# Helical recognition of a YunG family protein

A binder at this site had to cover exposed nonpolar side chains while accommodating the charged groups and backbone atoms around them. The target was a YunG family protein from Bacillales, possibly a single domain of it, and the binder was a helical miniprotein of 94 residues. All structures and binding verdicts described here came from computation, not measurement.

Target sequence: MNNINHEKILKALFEAWSIESSSKWTVSNPASGQCGVTAIVIQEIFGGEIVRTKISDGAWHYYNEIHHRRYDFTESQFDVAPQYEDIRSTREEAFSDTNLDQYTYLIKSFKNALGMV

Starting binder: QLLELIREAIMKFIARQMRRALRPNDPELADKVVDYFKKHFGDLDFDDFDAFIDELAEKFGLSAEIASSFRLIFTLGKILFKKFLRQAQEELNQ

Structure prediction before any mutation:
């Protein structure tokens, strides 16, 4: 069974996230607007499924399920935790929340922060 | 000035995350802990925050799980702080 190092991944994401990966990024809320692009990058590197839940404003929130465990690496953007429904989603659906430039930036910067070159 | 703005943003990040960790189970405790943190933030040493977290845990009776969560929260705040100090220094050297 492959183990996911949640802390190592979070540290690398906080280093990598910037205005280049989401136009909503701020110093006090770095995860803001990062959920779709982050879910895609995590799935690309670590596998598993992309899942989603509806949040209070009616938008979709994307995150990951890896080895039957939920991982919401962008949960720090919320003041109140979402009600997680873990609805199966796809890379294509999550990509509607981002664009190629944001994705290209984040996968490169995250791999660098992890030391994967 | 820019350093003060960065420090204030990091304080807001940490405070929000501490409140998120405590509020579901004890909203009154969350407010007390965050207020104490804000009062002492100006004197906080980001290179050694473990003593402060131990003080919070003793003063407010925090569980080991909450103290561990706070250690991660402060670590993330430190990463953000160092990242932006590095960026600000690079711009001044240009």
């Amino acid at each position: 069974m492959n183990n996911i190092n949640h802390e190592k991944i979070l540290k690398a994401l906080f280093e990598a996230w910037s205005i280049e990966s989401s136009s909503k990024w701020t110093v006090s809320n770095p995860a803001s607007g990062q959920c779709g692009v982050t879910a895609i990058v995590i799935q690309e590197i670590f596998g598993g499924e992309i899942v989603r839940t509806k949040i209070s404003d009616g938008a979709w929130h994307y995150y990951n399920e890896i080895h039957h465990r939920r991982y919401d690496f962008t949960e720090s953007q919320f003041d109140v935790a979402p009600q997680y429904e873990d609805i199966r989603s796809t890379r294509e659906e999550a990509f509607s929340d981002t664009n190629l430039d944001q994705y290209t930036y984040l996968i490169k910067s995250f791999k660098n922060a992890l030391g994967m070159v | 000035q820019l350093l003060e703005l960065i420090r204030e943003a990091i304080m807001k990040f940490i405070a929000r995350q501490m409140r998120r960790a405590l509020r579901p189970n004890d909203p009154e405790l969350a407010d007390k802990v965050v207020d104490y943190f804000k009062k002492h933030f100006g004197d906080l040493d980001f290179d050694d925050f473990d003593a402060f977290i131990d003080e919070l845990a003793e003063k407010f009776g925090l569980s080991a799980e909450i103290a561990s969560s706070f250690r991660l929260i402060f670590t993330l705040g430190k990463i953000l702080f160092k990242k932006f100090l590095r960026q600000a220094q690079e711009e001044l050297n240009q």

Two binder helices formed the interface. From helix 1, Phe13 lay against target Phe14, Ser28 and Pro30, while Arg16, Gln17, Arg20 and Arg23 made polar contacts with the target segment from Glu75 to Asp79. From helix 4, Leu72, Leu76, Ile79 and Leu80 ran along the target helix bearing Glu7, Leu10, Lys11, Phe14 and Glu15. Further on, binder Lys83 and Arg86 engaged target Glu15, and binder Phe84 met target Trp25 and Val27. Each candidate was made by mutating the best design so far.

## 1. Leu80Phe+Arg86Lys

Computed against the starting design, Leu80Phe+Arg86Lys was strongly negative for binding. Binder Leu80 had nestled against target Phe14 and Pro30, and Arg86 had formed a salt bridge with target Glu15. The candidate could not be placed reliably on the target. Since lysine retained the positive charge, crowding by the new ring was a plausible cause, but the mutations were not tested separately.

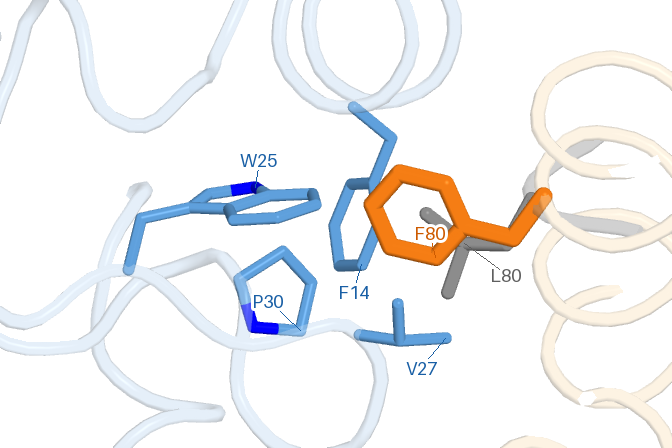
Leu80Phe near target Phe14, Trp25, Val27 and Pro30, with the old side chain gray, the new one orange and target residues blue. Dashes in these pictures mark polar contacts in a single prediction; a bond that most other predictions lack is treated as absent in the text.

## 2. Leu76Ile

With Leu76Ile made, binding was likely to be comparable. In helix 4, leucine had touched target Leu10, Lys11 and Phe14, and isoleucine kept Leu10 and Phe14. Binder Ile79 lost some packing, while Arg16 and Lys83 gained hydrogen bonds to the target backbone. A differently branched hydrocarbon apparently served about as well, and the starting design was retained.

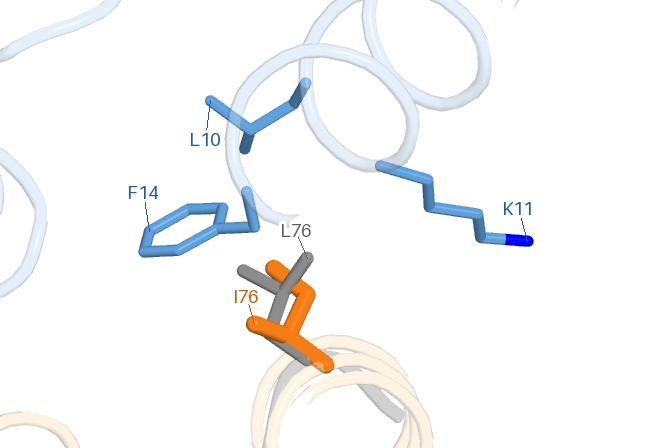
Leu76Ile beside target Leu10, Lys11 and Phe14.

## 3. Glu55Lys+Gln89Glu

In models of the complex, the Glu55Lys+Gln89Glu candidate bound about as favorably as the best design so far. Neither position, in binder helices 3 and 4 respectively, made lasting contact with the target before or after mutation. The altered charges probably lay too far from the interface to matter, and they were not kept.

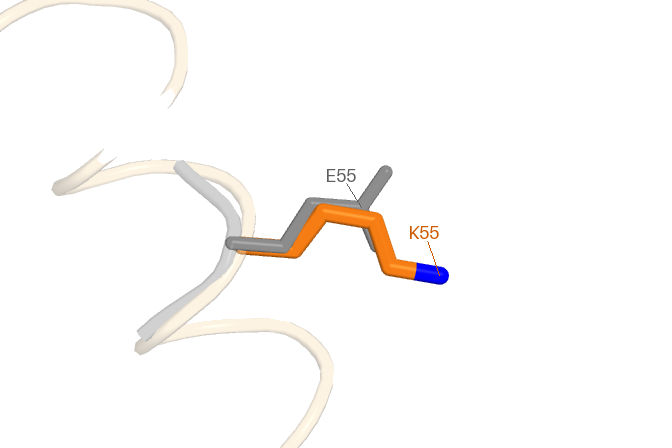
Glu55Lys, with no target residue near enough to be drawn.

## 4. Phe13Glu

On this prediction, Phe13Glu would have made binding much weaker. The binder's ring in helix 1 had rested on target Phe14, Ser28 and Pro30. Glutamate still reached the latter two but lost Phe14. New contacts from binder Ile10 to target Val27, and from binder Arg16 to the backbone of target Ser76, did not compensate. The likely cost lay in exchanging aromatic packing for a carboxylate, which gives up water reluctantly.

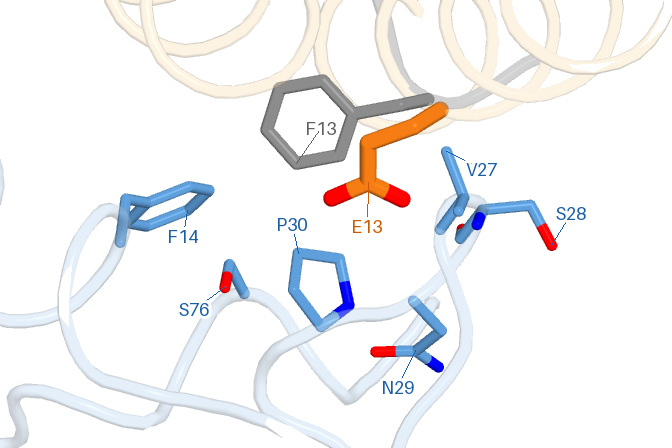
Phe13Glu among target Phe14, Val27, Ser28, Asn29, Pro30 and Ser76.

## 5. Leu80Tyr+Lys83Asn

With Leu80Tyr+Lys83Asn, the binder was expected to hold the target far less avidly. No dependable bound arrangement emerged. The mutations replaced the leucine against target Phe14 and Pro30, and the lysine that had hydrogen-bonded to the backbone of target Glu15 and Trp17. As in candidate 1, a ring at binder position 80 may have been too bulky, although asparagine's short reach could equally have contributed.

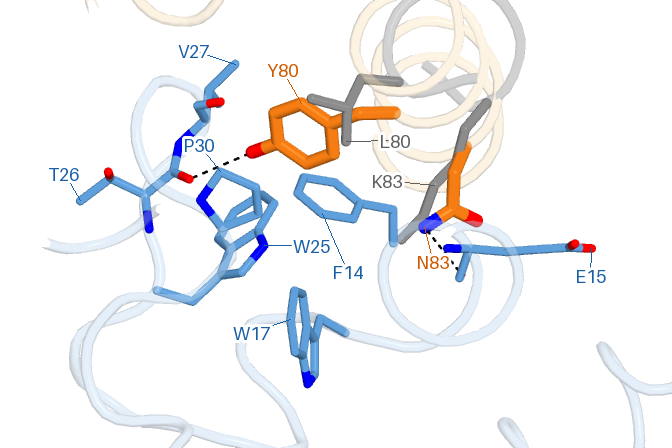
Leu80Tyr+Lys83Asn near target Phe14, Glu15, Trp17, Trp25, Val27 and Pro30.

## 6. Arg16Asn+Arg86Tyr

The computed effect of Arg16Asn+Arg86Tyr on binding was roughly neutral. Binder Arg16 and Arg86 had formed salt bridges with target Asp79 and Glu15, respectively, and neither replacement held a steady contact. Binder Ile10 gained target Val27, while binder Leu76 lost target Leu10. The two bridges seemed to contribute little overall, perhaps because water competes well for exposed charges. The starting design remained in place.

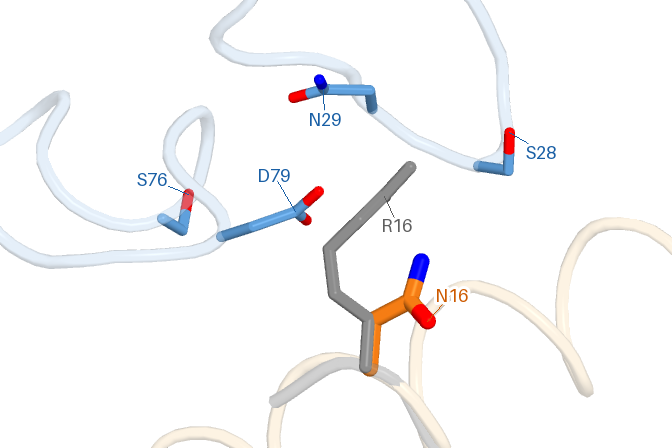
Arg16Asn near target Ser28, Asn29, Ser76 and Asp79.

## 7. Leu76Glu

If Leu76Glu was introduced, predicted binding was much poorer. The binder's leucine had covered target Leu10, Lys11 and Phe14, whereas the glutamate candidate found no credible position on the target. Although Lys11 offered an opposite charge, this spot appeared to need a nonpolar surface, which both leucine and isoleucine had supplied.

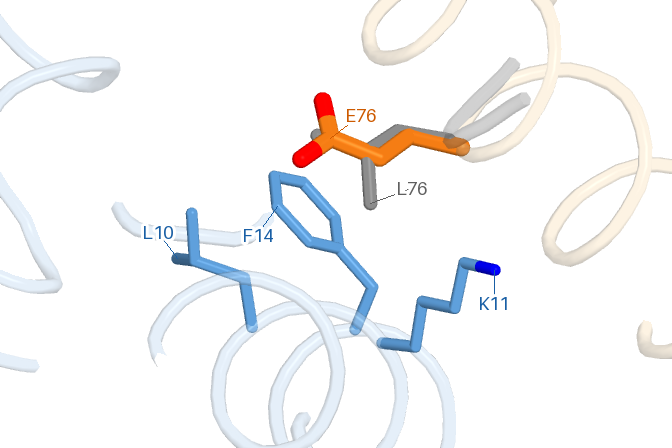
Leu76Glu beside target Leu10, Lys11 and Phe14.

## 8. Leu72His

In the modelled complex, the Leu72His candidate bound less favorably than the best design so far. Histidine lay against target Glu7, just as leucine had. Further along helix 4, however, Leu76 lost target Leu10 and Ile79 lost target Phe14. The rigid, more polar ring may have shifted the helix enough to loosen its neighbors' packing.

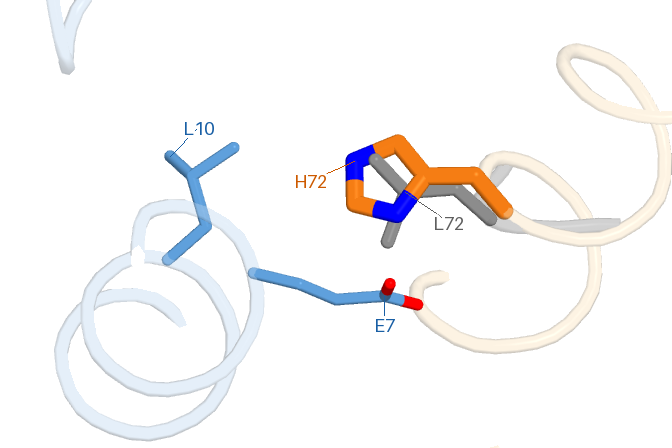
Leu72His beside target Glu7 and Leu10.

## 9. Arg16Glu

By this prediction, Arg16Glu would have weakened binding greatly. The salt bridge to target Asp79 disappeared, glutamate found no stable partner, and binder Arg20 also lost its packing against Asp79. Neutral asparagine had been tolerated here in candidate 6, albeit alongside another mutation. Repulsion between two carboxylates was therefore a better explanation than loss of the bridge alone.

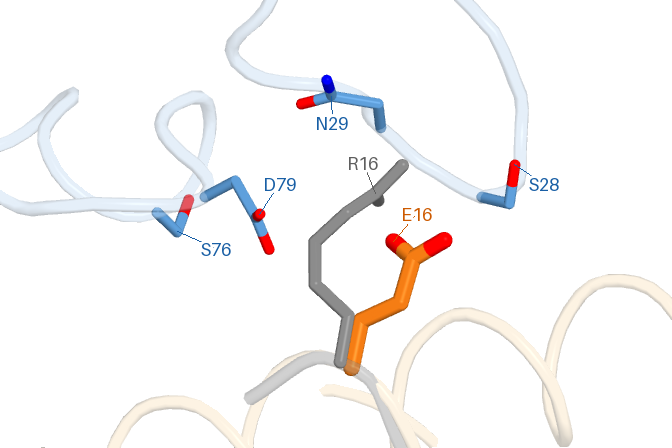
Arg16Glu near target Ser28, Asn29, Ser76 and Asp79.

## 10. Ala9Tyr+Ile79Asn

Given Ala9Tyr+Ile79Asn, the binder was predicted to grip the target far less avidly. Tyrosine in helix 1 kept alanine's contact with target Val27. In helix 4, isoleucine had covered target Lys11, Phe14 and Glu15, but asparagine only grazed Lys11. Binder Leu76 also lost target Leu10, while Arg16 and Lys83 gained hydrogen bonds to the target backbone. Reduced nonpolar packing was a likely cause, though tyrosine's bulk could not be excluded.

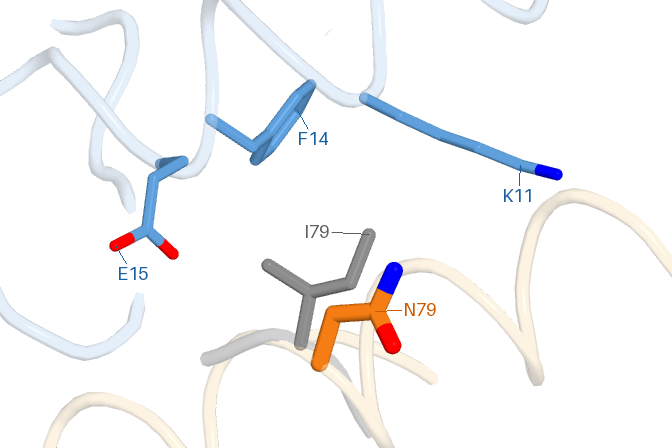
Ile79Asn beside target Lys11, Phe14 and Glu15.

## 11. Ser69Thr+Ile79Val

Computed against the best design so far, Ser69Thr+Ile79Val was positive for binding. Binder position 69 had no persistent target contact with either side chain. Valine, one carbon smaller than isoleucine, preserved the packing on target Lys11, Phe14 and Glu15, and binder Lys83 gained a hydrogen bond to the backbone of Phe14.

That bond had also appeared in candidates 2 and 10, so it was not a sufficient explanation. Valine may have fitted more snugly, but neither mutation could be credited alone. Both were carried forward.

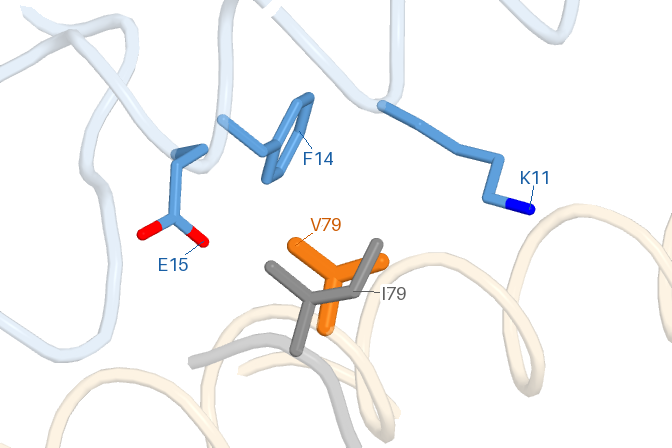
Ile79Val beside target Lys11, Phe14 and Glu15.

## 12. Ala9Gly

Once Ala9Gly was added, binding was predicted to be better. The binder's alanine had leaned on target Val27, whereas glycine only brushed Val27 and Ser28. Binder Arg16 gained a hydrogen bond to the backbone of target Ser28, and binder Lys83 lost its bond to target Phe14. Glycine usually destabilizes helices, but removing the methyl group may have let helix 1 settle closer to the target loop. This candidate became the best design so far.

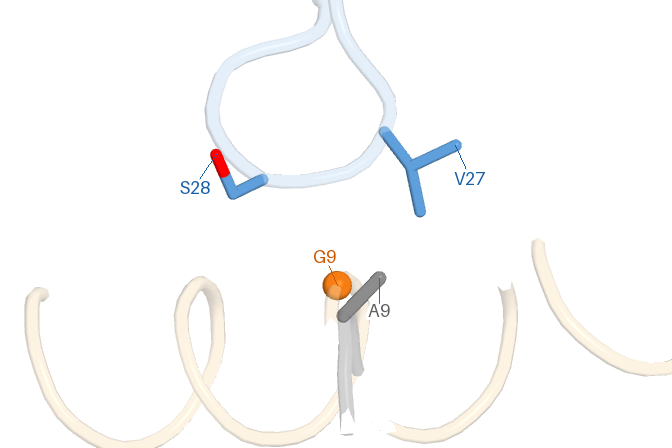
Ala9Gly beside target Val27 and Ser28.

## 13. Leu76Gln

In models with the target, the Leu76Gln candidate bound much less favorably than the best design so far. Glutamine retained contact with target Phe14 but lost Leu10 and Lys11. Together with the isoleucine and glutamate results, this suggested that polarity, even without charge, was poorly tolerated at binder position 76.

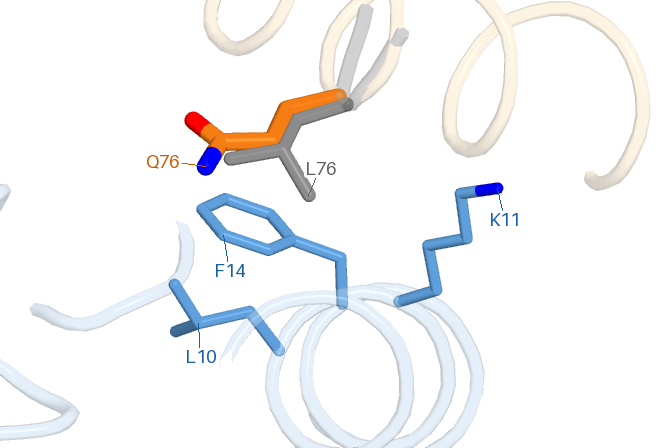
Leu76Gln beside target Leu10, Lys11 and Phe14.

## 14. Arg7Leu+Thr75Ser

On this prediction, Arg7Leu+Thr75Ser would have made little difference to binding. Position 7 in binder helix 1 formed no steady target contact in either form. In helix 4, Thr75 had rested on target Lys11, while serine only skimmed Glu7 and Lys11. The packing supplied by threonine's methyl group seemed dispensable, and neither mutation was adopted.

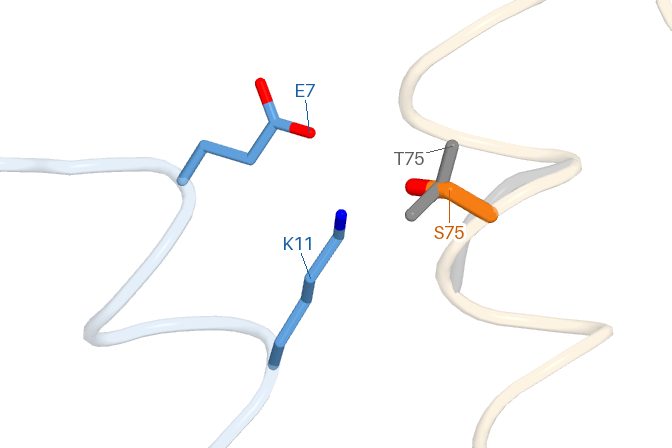
Thr75Ser near target Glu7 and Lys11.

## 15. Lys39Glu

With Lys39Glu, the binder was expected to bind much as before. This position in helix 2 did not engage the target as either lysine or glutamate. Unlike the charge reversal at binder position 16, this one had no close target partner, which probably explained the tolerance. It was not carried forward.

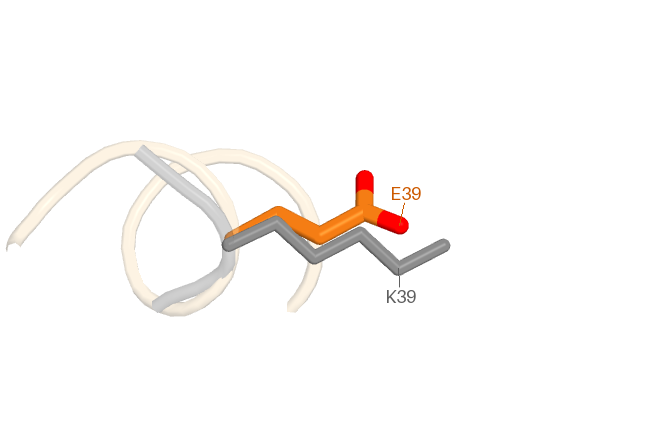
Lys39Glu, with no target residue close enough to be shown.

## 16. Phe84Val

The computed outcome of Phe84Val was essentially flat for binding. Valine in helix 4 maintained the ring's contacts with target Trp25 and Val27. Binder Ile10 and Leu80 both gained contact with Val27, while Leu80 lost target Phe14. Neighboring side chains apparently made up for the smaller residue, and the best design so far was unchanged.

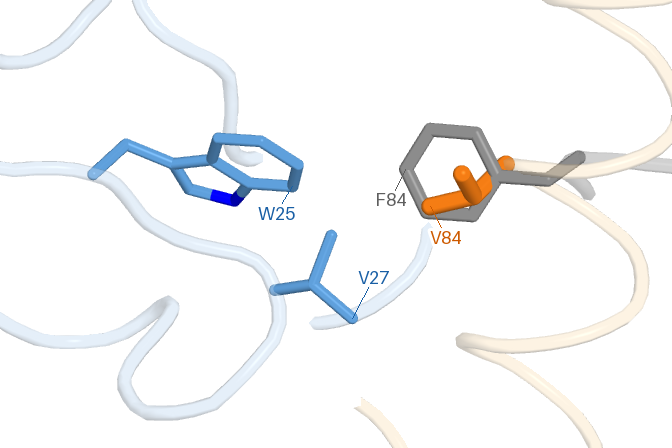
Phe84Val beside target Trp25 and Val27.

## What the target asked of a binder

The best design overall was candidate 12, which carried Ala9Gly+Ser69Thr+Ile79Val. It was predicted to bind better than the starting design, with a confidently modelled interface.

Final binder: QLLELIREGIMKFIARQMRRALRPNDPELADKVVDYFKKHFGDLDFDDFDAFIDELAEKFGLSAEIASTFRLIFTLGKVLFKKFLRQAQEELNQ

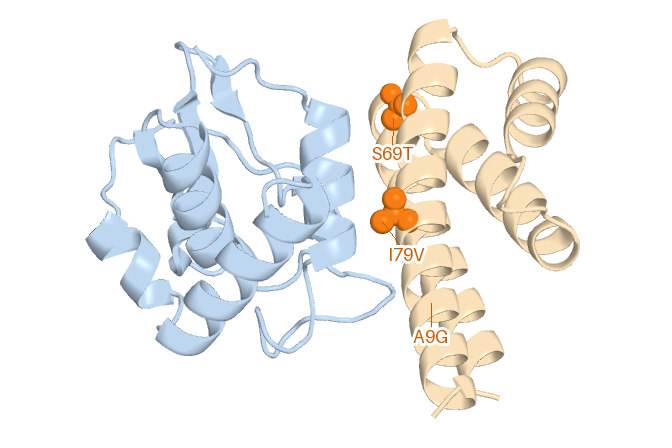
The final complex, with the target pale blue, the binder pale orange and the side chains that differ from the start shown as orange spheres.

The predictions favored a nonpolar cluster around target Phe14, formed by binder positions 13, 76, 79 and 80. Phenylalanine suited position 13, and leucine or isoleucine suited 76. Valine at 79 and leucine at 80 completed the cluster, although alternatives there were tried only in paired mutations. At its margins, leucine was preferred to histidine at 72, either phenylalanine or valine served at 84, and glycine was favored at 9, opposite target Val27.

Around this core, binder Arg16, Gln17, Arg20 and Arg23 met the target segment from Glu75 to Asp79, while binder Lys83 and Arg86 engaged target Glu15. The two salt bridges appeared dispensable, and Gln17, Arg20 and Arg23 were never varied. The predictions argued most clearly against glutamate at binder positions 13 and 16, and against glutamate or glutamine at 76. More tentatively, they disfavored aromatic rings at 80 and a polar side chain at 79.